# Designing a minibinder against a GyrI-like protein

The target is a GyrI-like domain-containing protein from Gracilibacillus.

Target sequence: MEKIKLPEFHAIGITVESNWEGLHREMPLKWEHFKKRLPEIENRKTDVMMDISLYEENGVYTQFICVEMEGESQIPSDMKRITIPEKNYLYHLHNGKRENIANTFGAMYDYAKFNGLSAGKMKIDKGYTVEGKELEHHLYIELPWT

Starting binder sequence: MSLSDEAIKLYKKMVGGKISIEEFIEKIRKIAEKGNKEARRKILDLLKEYDELSKYIPQGAAADKQRPVLDKIMDIIREYLN

All structures and binding outcomes here are computed predictions, and none comes from a laboratory measurement.

## The target surface around Ala102 and Asn103

What happens with Gln59Met? In the starting design, our first template, this glutamine of binder helix 4 lies against the target's Glu99, Ile101 and Ala102 and hydrogen-bonds to the backbone of the latter two. The mutation is strongly disfavored by the calculation. No reliable bound arrangement emerges, so although methionine lacks the amide that makes those bonds, we cannot tell whether that is the cause.

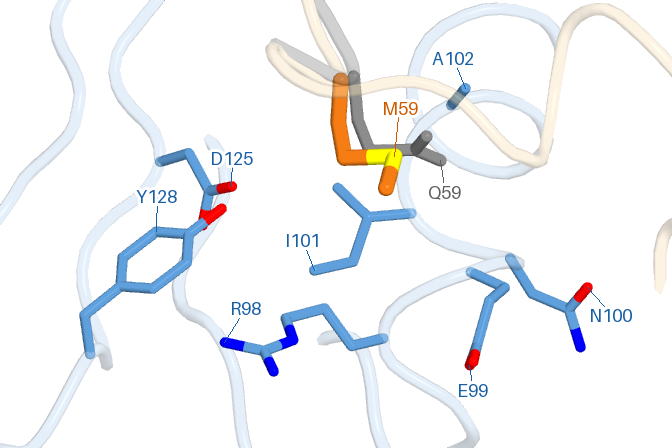
Gln59Met near target Glu99, Ile101 and Ala102, with the old side chain in gray, the new one in orange and target residues in blue. In every panel, a dashed line is a polar contact in that particular model; some don't hold up in repeat predictions, and the text doesn't count them.

How does Ile21Leu fare, where the isoleucine of binder helix 2 rests on the target's Asn103 and Gly106? It ranks far worse. Leucine keeps Asn103 but loses Gly106; elsewhere, binder Glu22 loses its hydrogen bond to Asn103 and binder Tyr11 gains one to target Asp110. Since the two side chains are isomers, shape probably matters here.

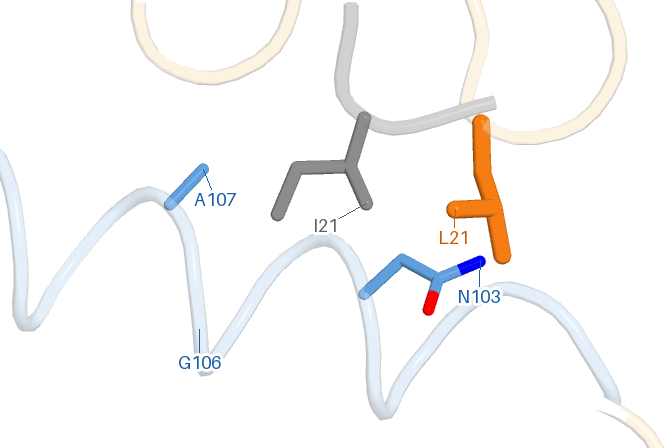
Ile21Leu beside target Asn103, Gly106 and Ala107.

What about Met14Asn, in binder helix 1, where methionine only grazes the target's Asp110? This design underperforms badly in silico. Asparagine hydrogen-bonds to target Asn103, and helix 4 picks up contacts, but binder Ile21 leaves Asn103 and Gly106, and binder Val15 leaves Asp110. The binder appears to shift, giving up more in packing than the new bond returns.

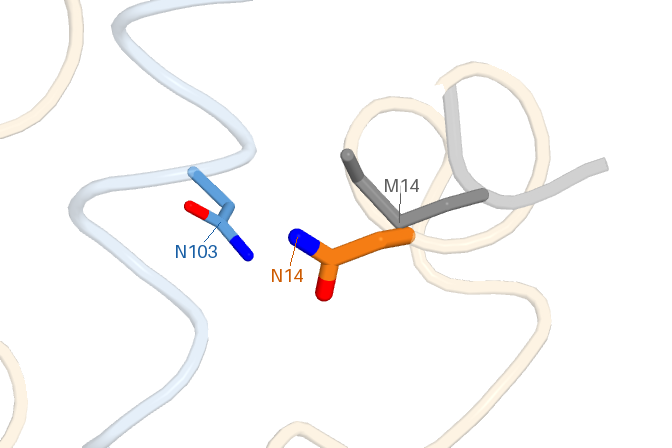
Met14Asn near target Asn103, with the old binder laid onto the new pose.

## Binder helix 4

What does Gly60Trp do at a position that only brushes the target's Ser53, Phe105 and Lys123? It is computed to be very unfavorable, and the binder cannot be placed with confidence. A plausible reading is that glycine allows a close approach that leaves no room for an indole ring.

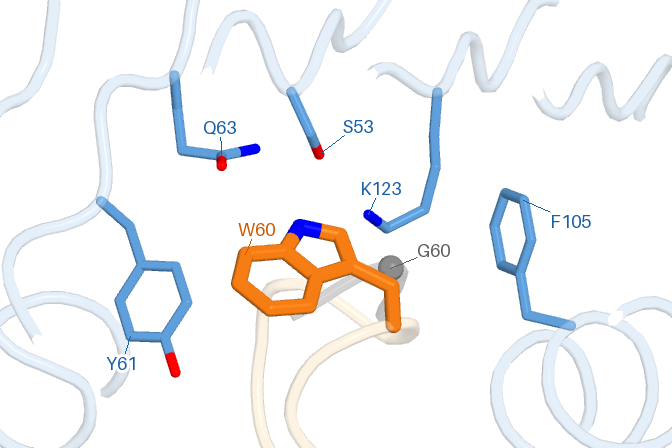
Gly60Trp among target Ser53, Tyr61, Gln63, Phe105 and Lys123.

Binder Lys65 lies against the target's Trp20, so what follows from Lys65Asp? The mutation is expected to hurt greatly, and it yields no dependable model of the complex. Lysine offers an aromatic ring a long hydrocarbon stem and a positive tip, and the short, negative aspartate presumably replaces neither. The starting design is still the template.

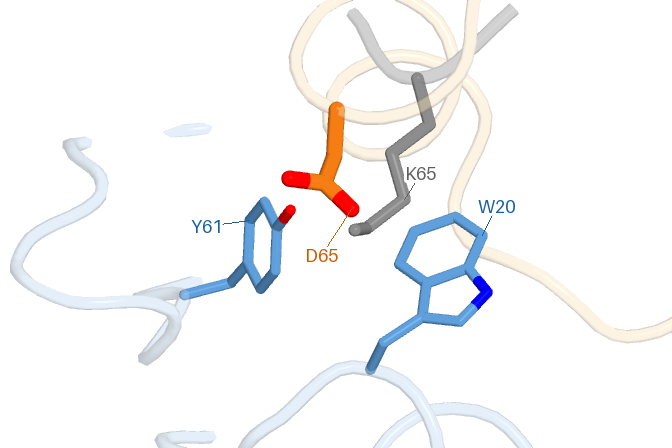
Lys65Asp beside target Trp20 and Tyr61.

## Along the target helix bearing Gly106

Returning to binder Ile21 and its contacts with target Asn103 and Gly106, how does Ile21Met compare? It ranks better and becomes the template. Methionine keeps both contacts and reaches target Ala107, which binder Met14 now touches too. The Tyr11 bond appears and the Glu22 bond disappears, just as with leucine, so that exchange is unlikely to explain the gain. More probably, a flexible, unbranched chain settles well over the shallow surface left by glycine and alanine.

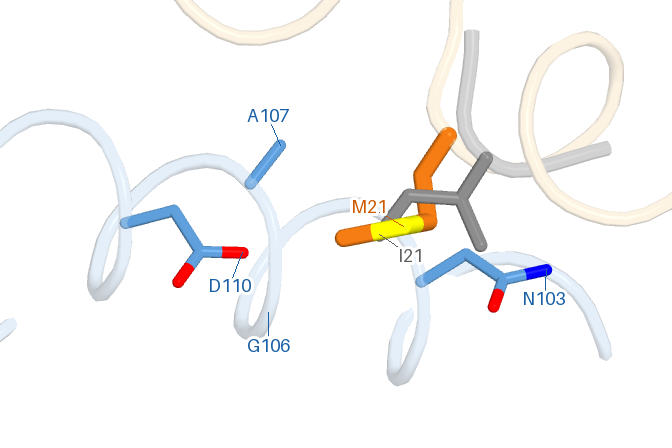
Ile21Met with target Asn103, Gly106, Ala107 and Asp110.

On this template, what comes of Gln59Val, which removes the amide bonded to the backbone of target Ile101 and Ala102? The calculation sees little difference, and glutamine stays. Valine makes nonpolar contact with target Ile101 and Phe105, which may compensate. The hydrogen bonds therefore seem dispensable, at least in this template.

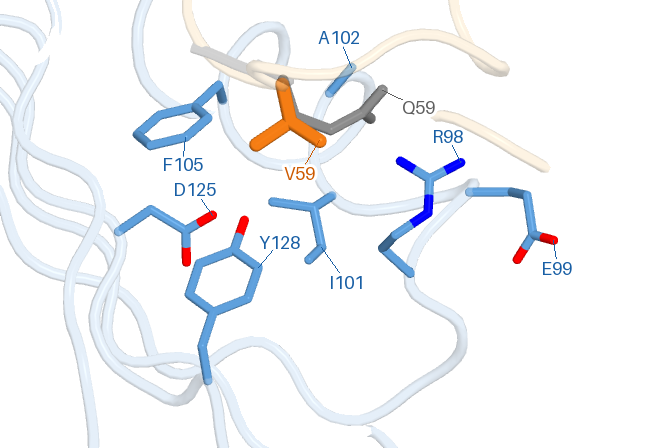
Gln59Val near target Ile101, Ala102 and Phe105.

How does Met21Gln rank, given that the binder's methionine covers target Asn103, Gly106 and Ala107? Far worse than the template. Glutamine hardly engages any of them, and binder Met14 loses touch with target Asp110. Its length is similar to methionine's, but its polar amide probably prefers water to this patch.

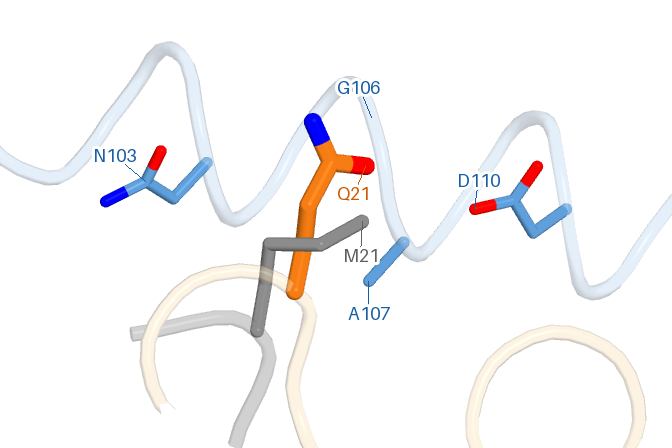
Met21Gln facing target Asn103, Gly106, Ala107 and Asp110.

## Around the target's Trp20

What is the effect of Leu53Arg, where the leucine of binder helix 3 leans on the target's Trp20? It is heavily disfavored by the calculation. Arginine can stack on aromatic rings, but here it makes only glancing contact, and regaining the bond from binder Glu22 to target Asn103 does not rescue the design. This side of Trp20 seems to need a compact hydrophobic partner.

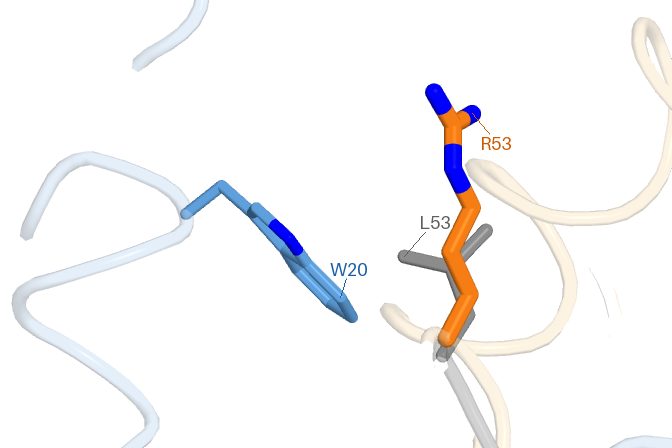
Leu53Arg next to target Trp20.

And Ala61Ile, where the alanine of binder helix 4 touches the target's Trp20 and Tyr61? This design outperforms the template in silico and replaces it, so Met21 and Ile61 are both carried forward. Isoleucine retains those contacts and adds target Gln63. Binder Ala62 now meets Trp20, and binder Lys65 hydrogen-bonds to target Tyr61. The larger hydrophobic side chain likely fills space that alanine leaves open beside the rings.

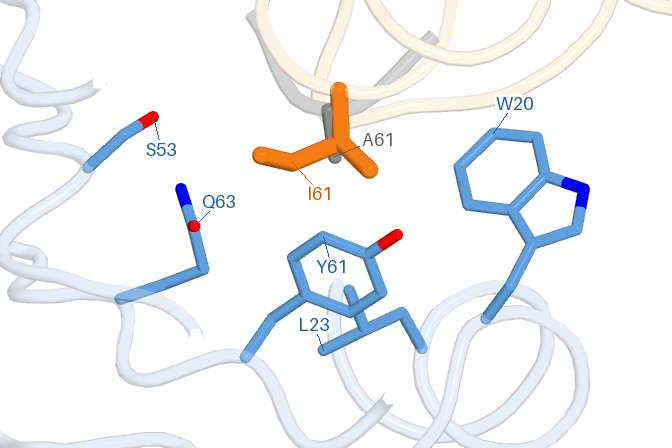
Ala61Ile among target Trp20, Leu23, Ser53, Tyr61 and Gln63.

## From the target's Arg98 to Asp110

What does Gln59Tyr make of the binder glutamine's site on target Glu99, Ile101 and Ala102? It ranks about level with the template and is not adopted. Tyrosine lies against target Arg98, Ile101 and Ala102 without the backbone hydrogen bonds, while binder Ile61 slips off target Gln63. With both valine and tyrosine tolerated, neither size nor lost bonds explains the methionine result, which was obtained on an earlier template.

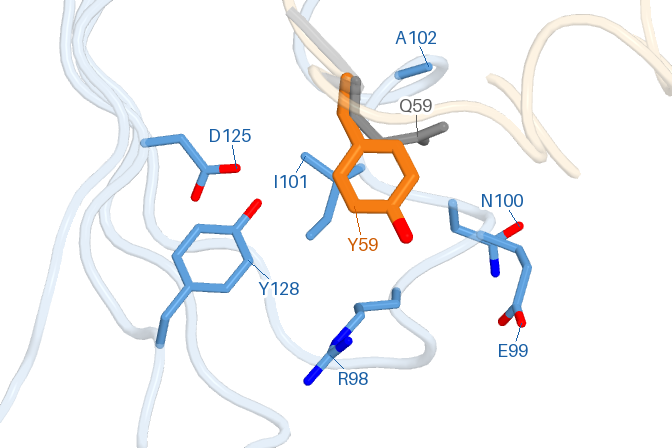
Gln59Tyr near target Arg98, Glu99, Ile101 and Ala102.

Where does Met21Ala land, when it trims the side chain spanning target Asn103, Gly106 and Ala107? It is computed to be unfavorable. Alanine reaches only Asn103, and binder Arg67 loses its links to target Gly106 and Asp110. Together with leucine and glutamine, this suggests that position 21 needs a nonpolar side chain able to reach Gly106.

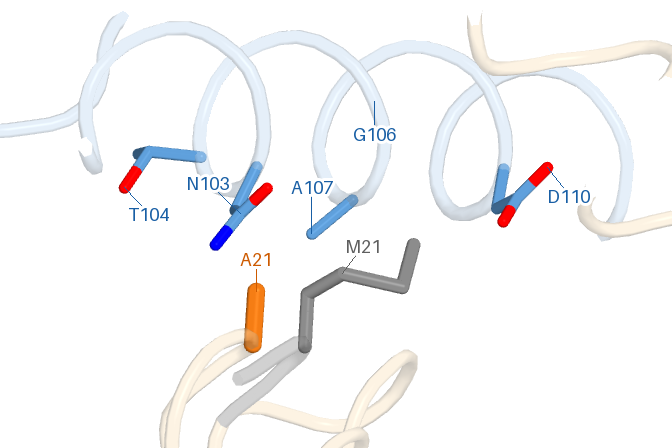
Met21Ala beside target Asn103, Gly106, Ala107 and Asp110.

Arg67, in binder helix 4, forms a salt bridge with target Asp110 and a hydrogen bond to the backbone of Gly106; what does Arg67Gln change? The ranking scarcely moves, and arginine stays. Glutamine only skims target Gly106, Tyr109 and Asp110, while binder Val15 regains contact with Asp110. Water competes for charged groups at a protein surface, which may be why the bridge adds little to predicted binding.

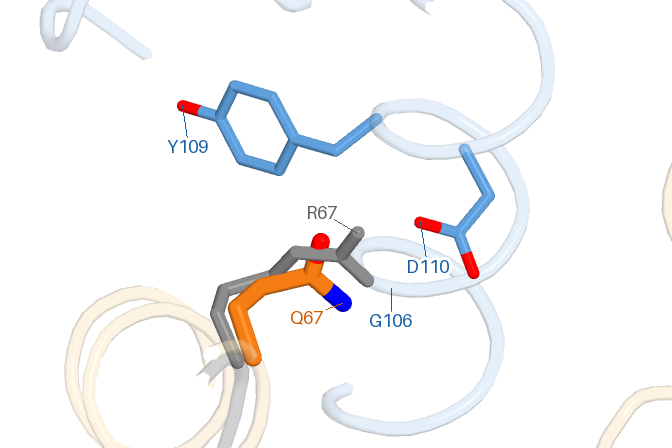
Arg67Gln near target Gly106, Tyr109 and Asp110.

## The target's aromatic side chains

What about Lys65Gly, now that the binder's lysine touches target Trp20 and Tyr61 and hydrogen-bonds to the tyrosine? It underperforms by a wide margin in silico. Glycine is almost out of reach of Trp20, and binder Ala62 loses that ring as well. As with aspartate, the likely cost is the loss of a long side chain against the aromatics, though glycine may also loosen the helix.

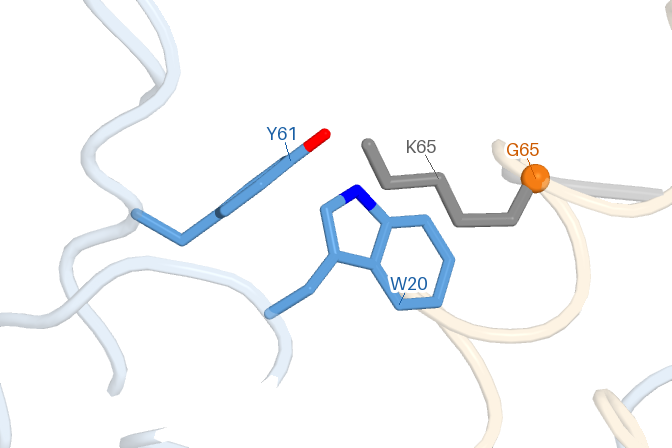
Lys65Gly beside target Trp20 and Tyr61.

How does Val15Ile perform, where the valine of binder helix 1 meets the target's Phe114? It is computed to be roughly neutral, so the template stands. Isoleucine touches the same ring and finds no new partner, suggesting that the extra carbon has little to do.

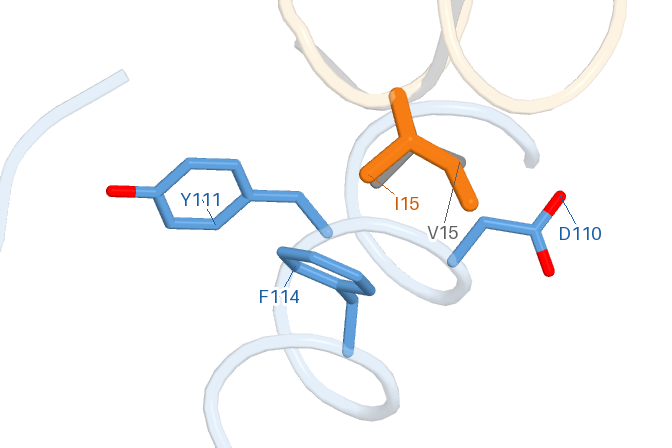
Val15Ile near target Asp110, Tyr111 and Phe114.

What follows from Tyr56Gly, in the binder loop before helix 4, where tyrosine rests against target Trp20 and His24? The design ranks much like the template, which is retained. Glycine makes only faint contact with either residue, and binder Val15 regains target Asp110. The contacts do not explain why a whole ring can be spared, but clearly Trp20's neighbors do not all count equally in the prediction.

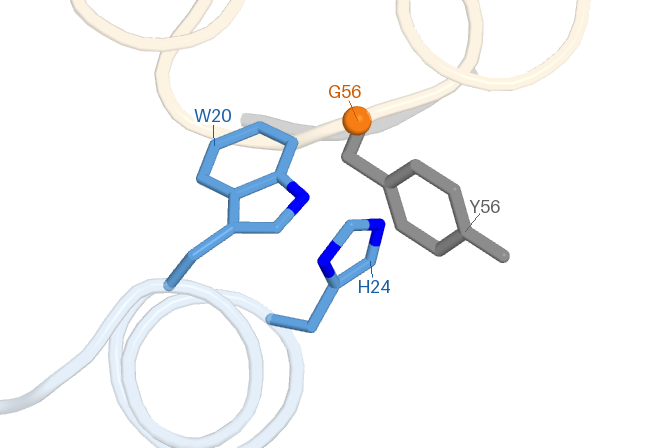
Tyr56Gly beside target Trp20 and His24.

## Binder helix 2 and the loop

What does Glu22His do, with the glutamate of binder helix 2 lying against target Asn100 and Asn103? It is expected neither to help nor to hurt, and glutamate stays. Histidine hardly meets either asparagine, so this polar contact probably contributes little.

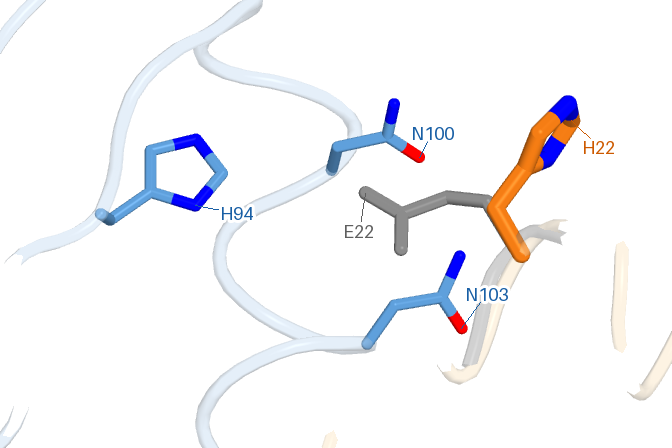
Glu22His near target His94, Asn100 and Asn103.

And how does Pro58Ala fare, where the binder's loop proline nestles against target Leu23, Met27 and Gln63? The calculation rates it about the same, and the template is unchanged. Alanine keeps only Met27, but binder Ile61 now touches Leu23, perhaps making up for part of what proline provided.

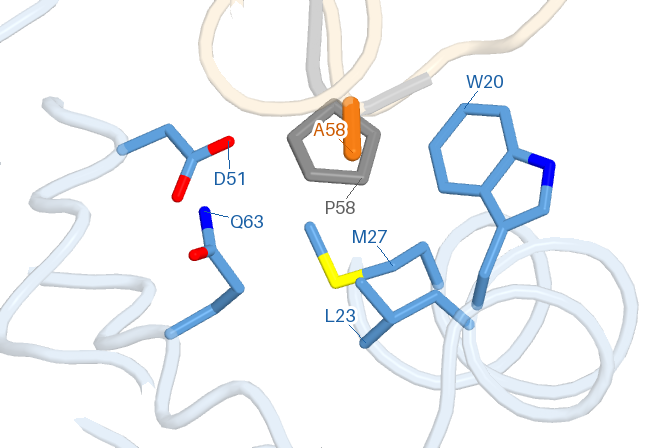
Pro58Ala among target Trp20, Leu23, Met27 and Gln63.

## What the target asks of a binder

The best design carries Ile21Met/Ala61Ile. It ranks far better than the starting design, and its interface is predicted with confidence.

Final binder sequence: MSLSDEAIKLYKKMVGGKISMEEFIEKIRKIAEKGNKEARRKILDLLKEYDELSKYIPQGIAADKQRPVLDKIMDIIREYLN

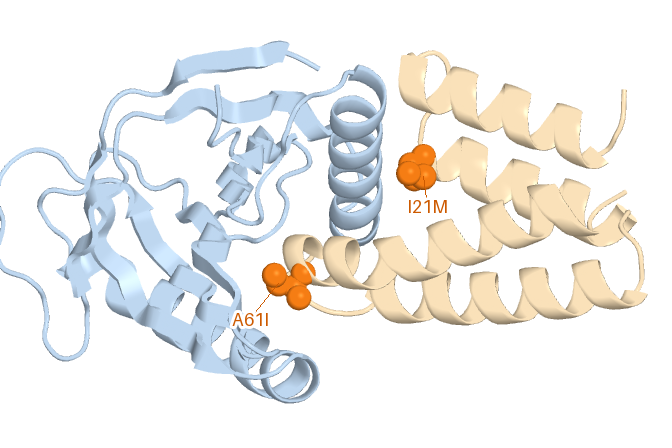
The whole final complex, with the target in pale blue, the binder in pale orange and the side chains that differ from the start as orange spheres.

The predictions favor close, largely hydrophobic packing on two patches. Over the target's Asn103, Gly106 and Ala107, they favor methionine at binder position 21. Isoleucine does less well, and leucine, glutamine and alanine each fall below their templates. Nearby, they prefer methionine to asparagine at binder position 14.

Around the target's Trp20 and Tyr61, they favor leucine at binder position 53, isoleucine at 61 and the long, positively charged lysine at 65. They argue against arginine at 53, aspartate or glycine at 65, and the bulk of tryptophan in place of binder Gly60.

Binder positions 15, 22, 56, 58 and 67 each accept the one substitution tried, with no computed gain. Position 59 accepts valine or tyrosine, although methionine is strongly disfavored in the starting design. Overall, the predictions favor side chains whose shape fits the two patches, and depend much less on any single hydrogen bond or salt bridge tested.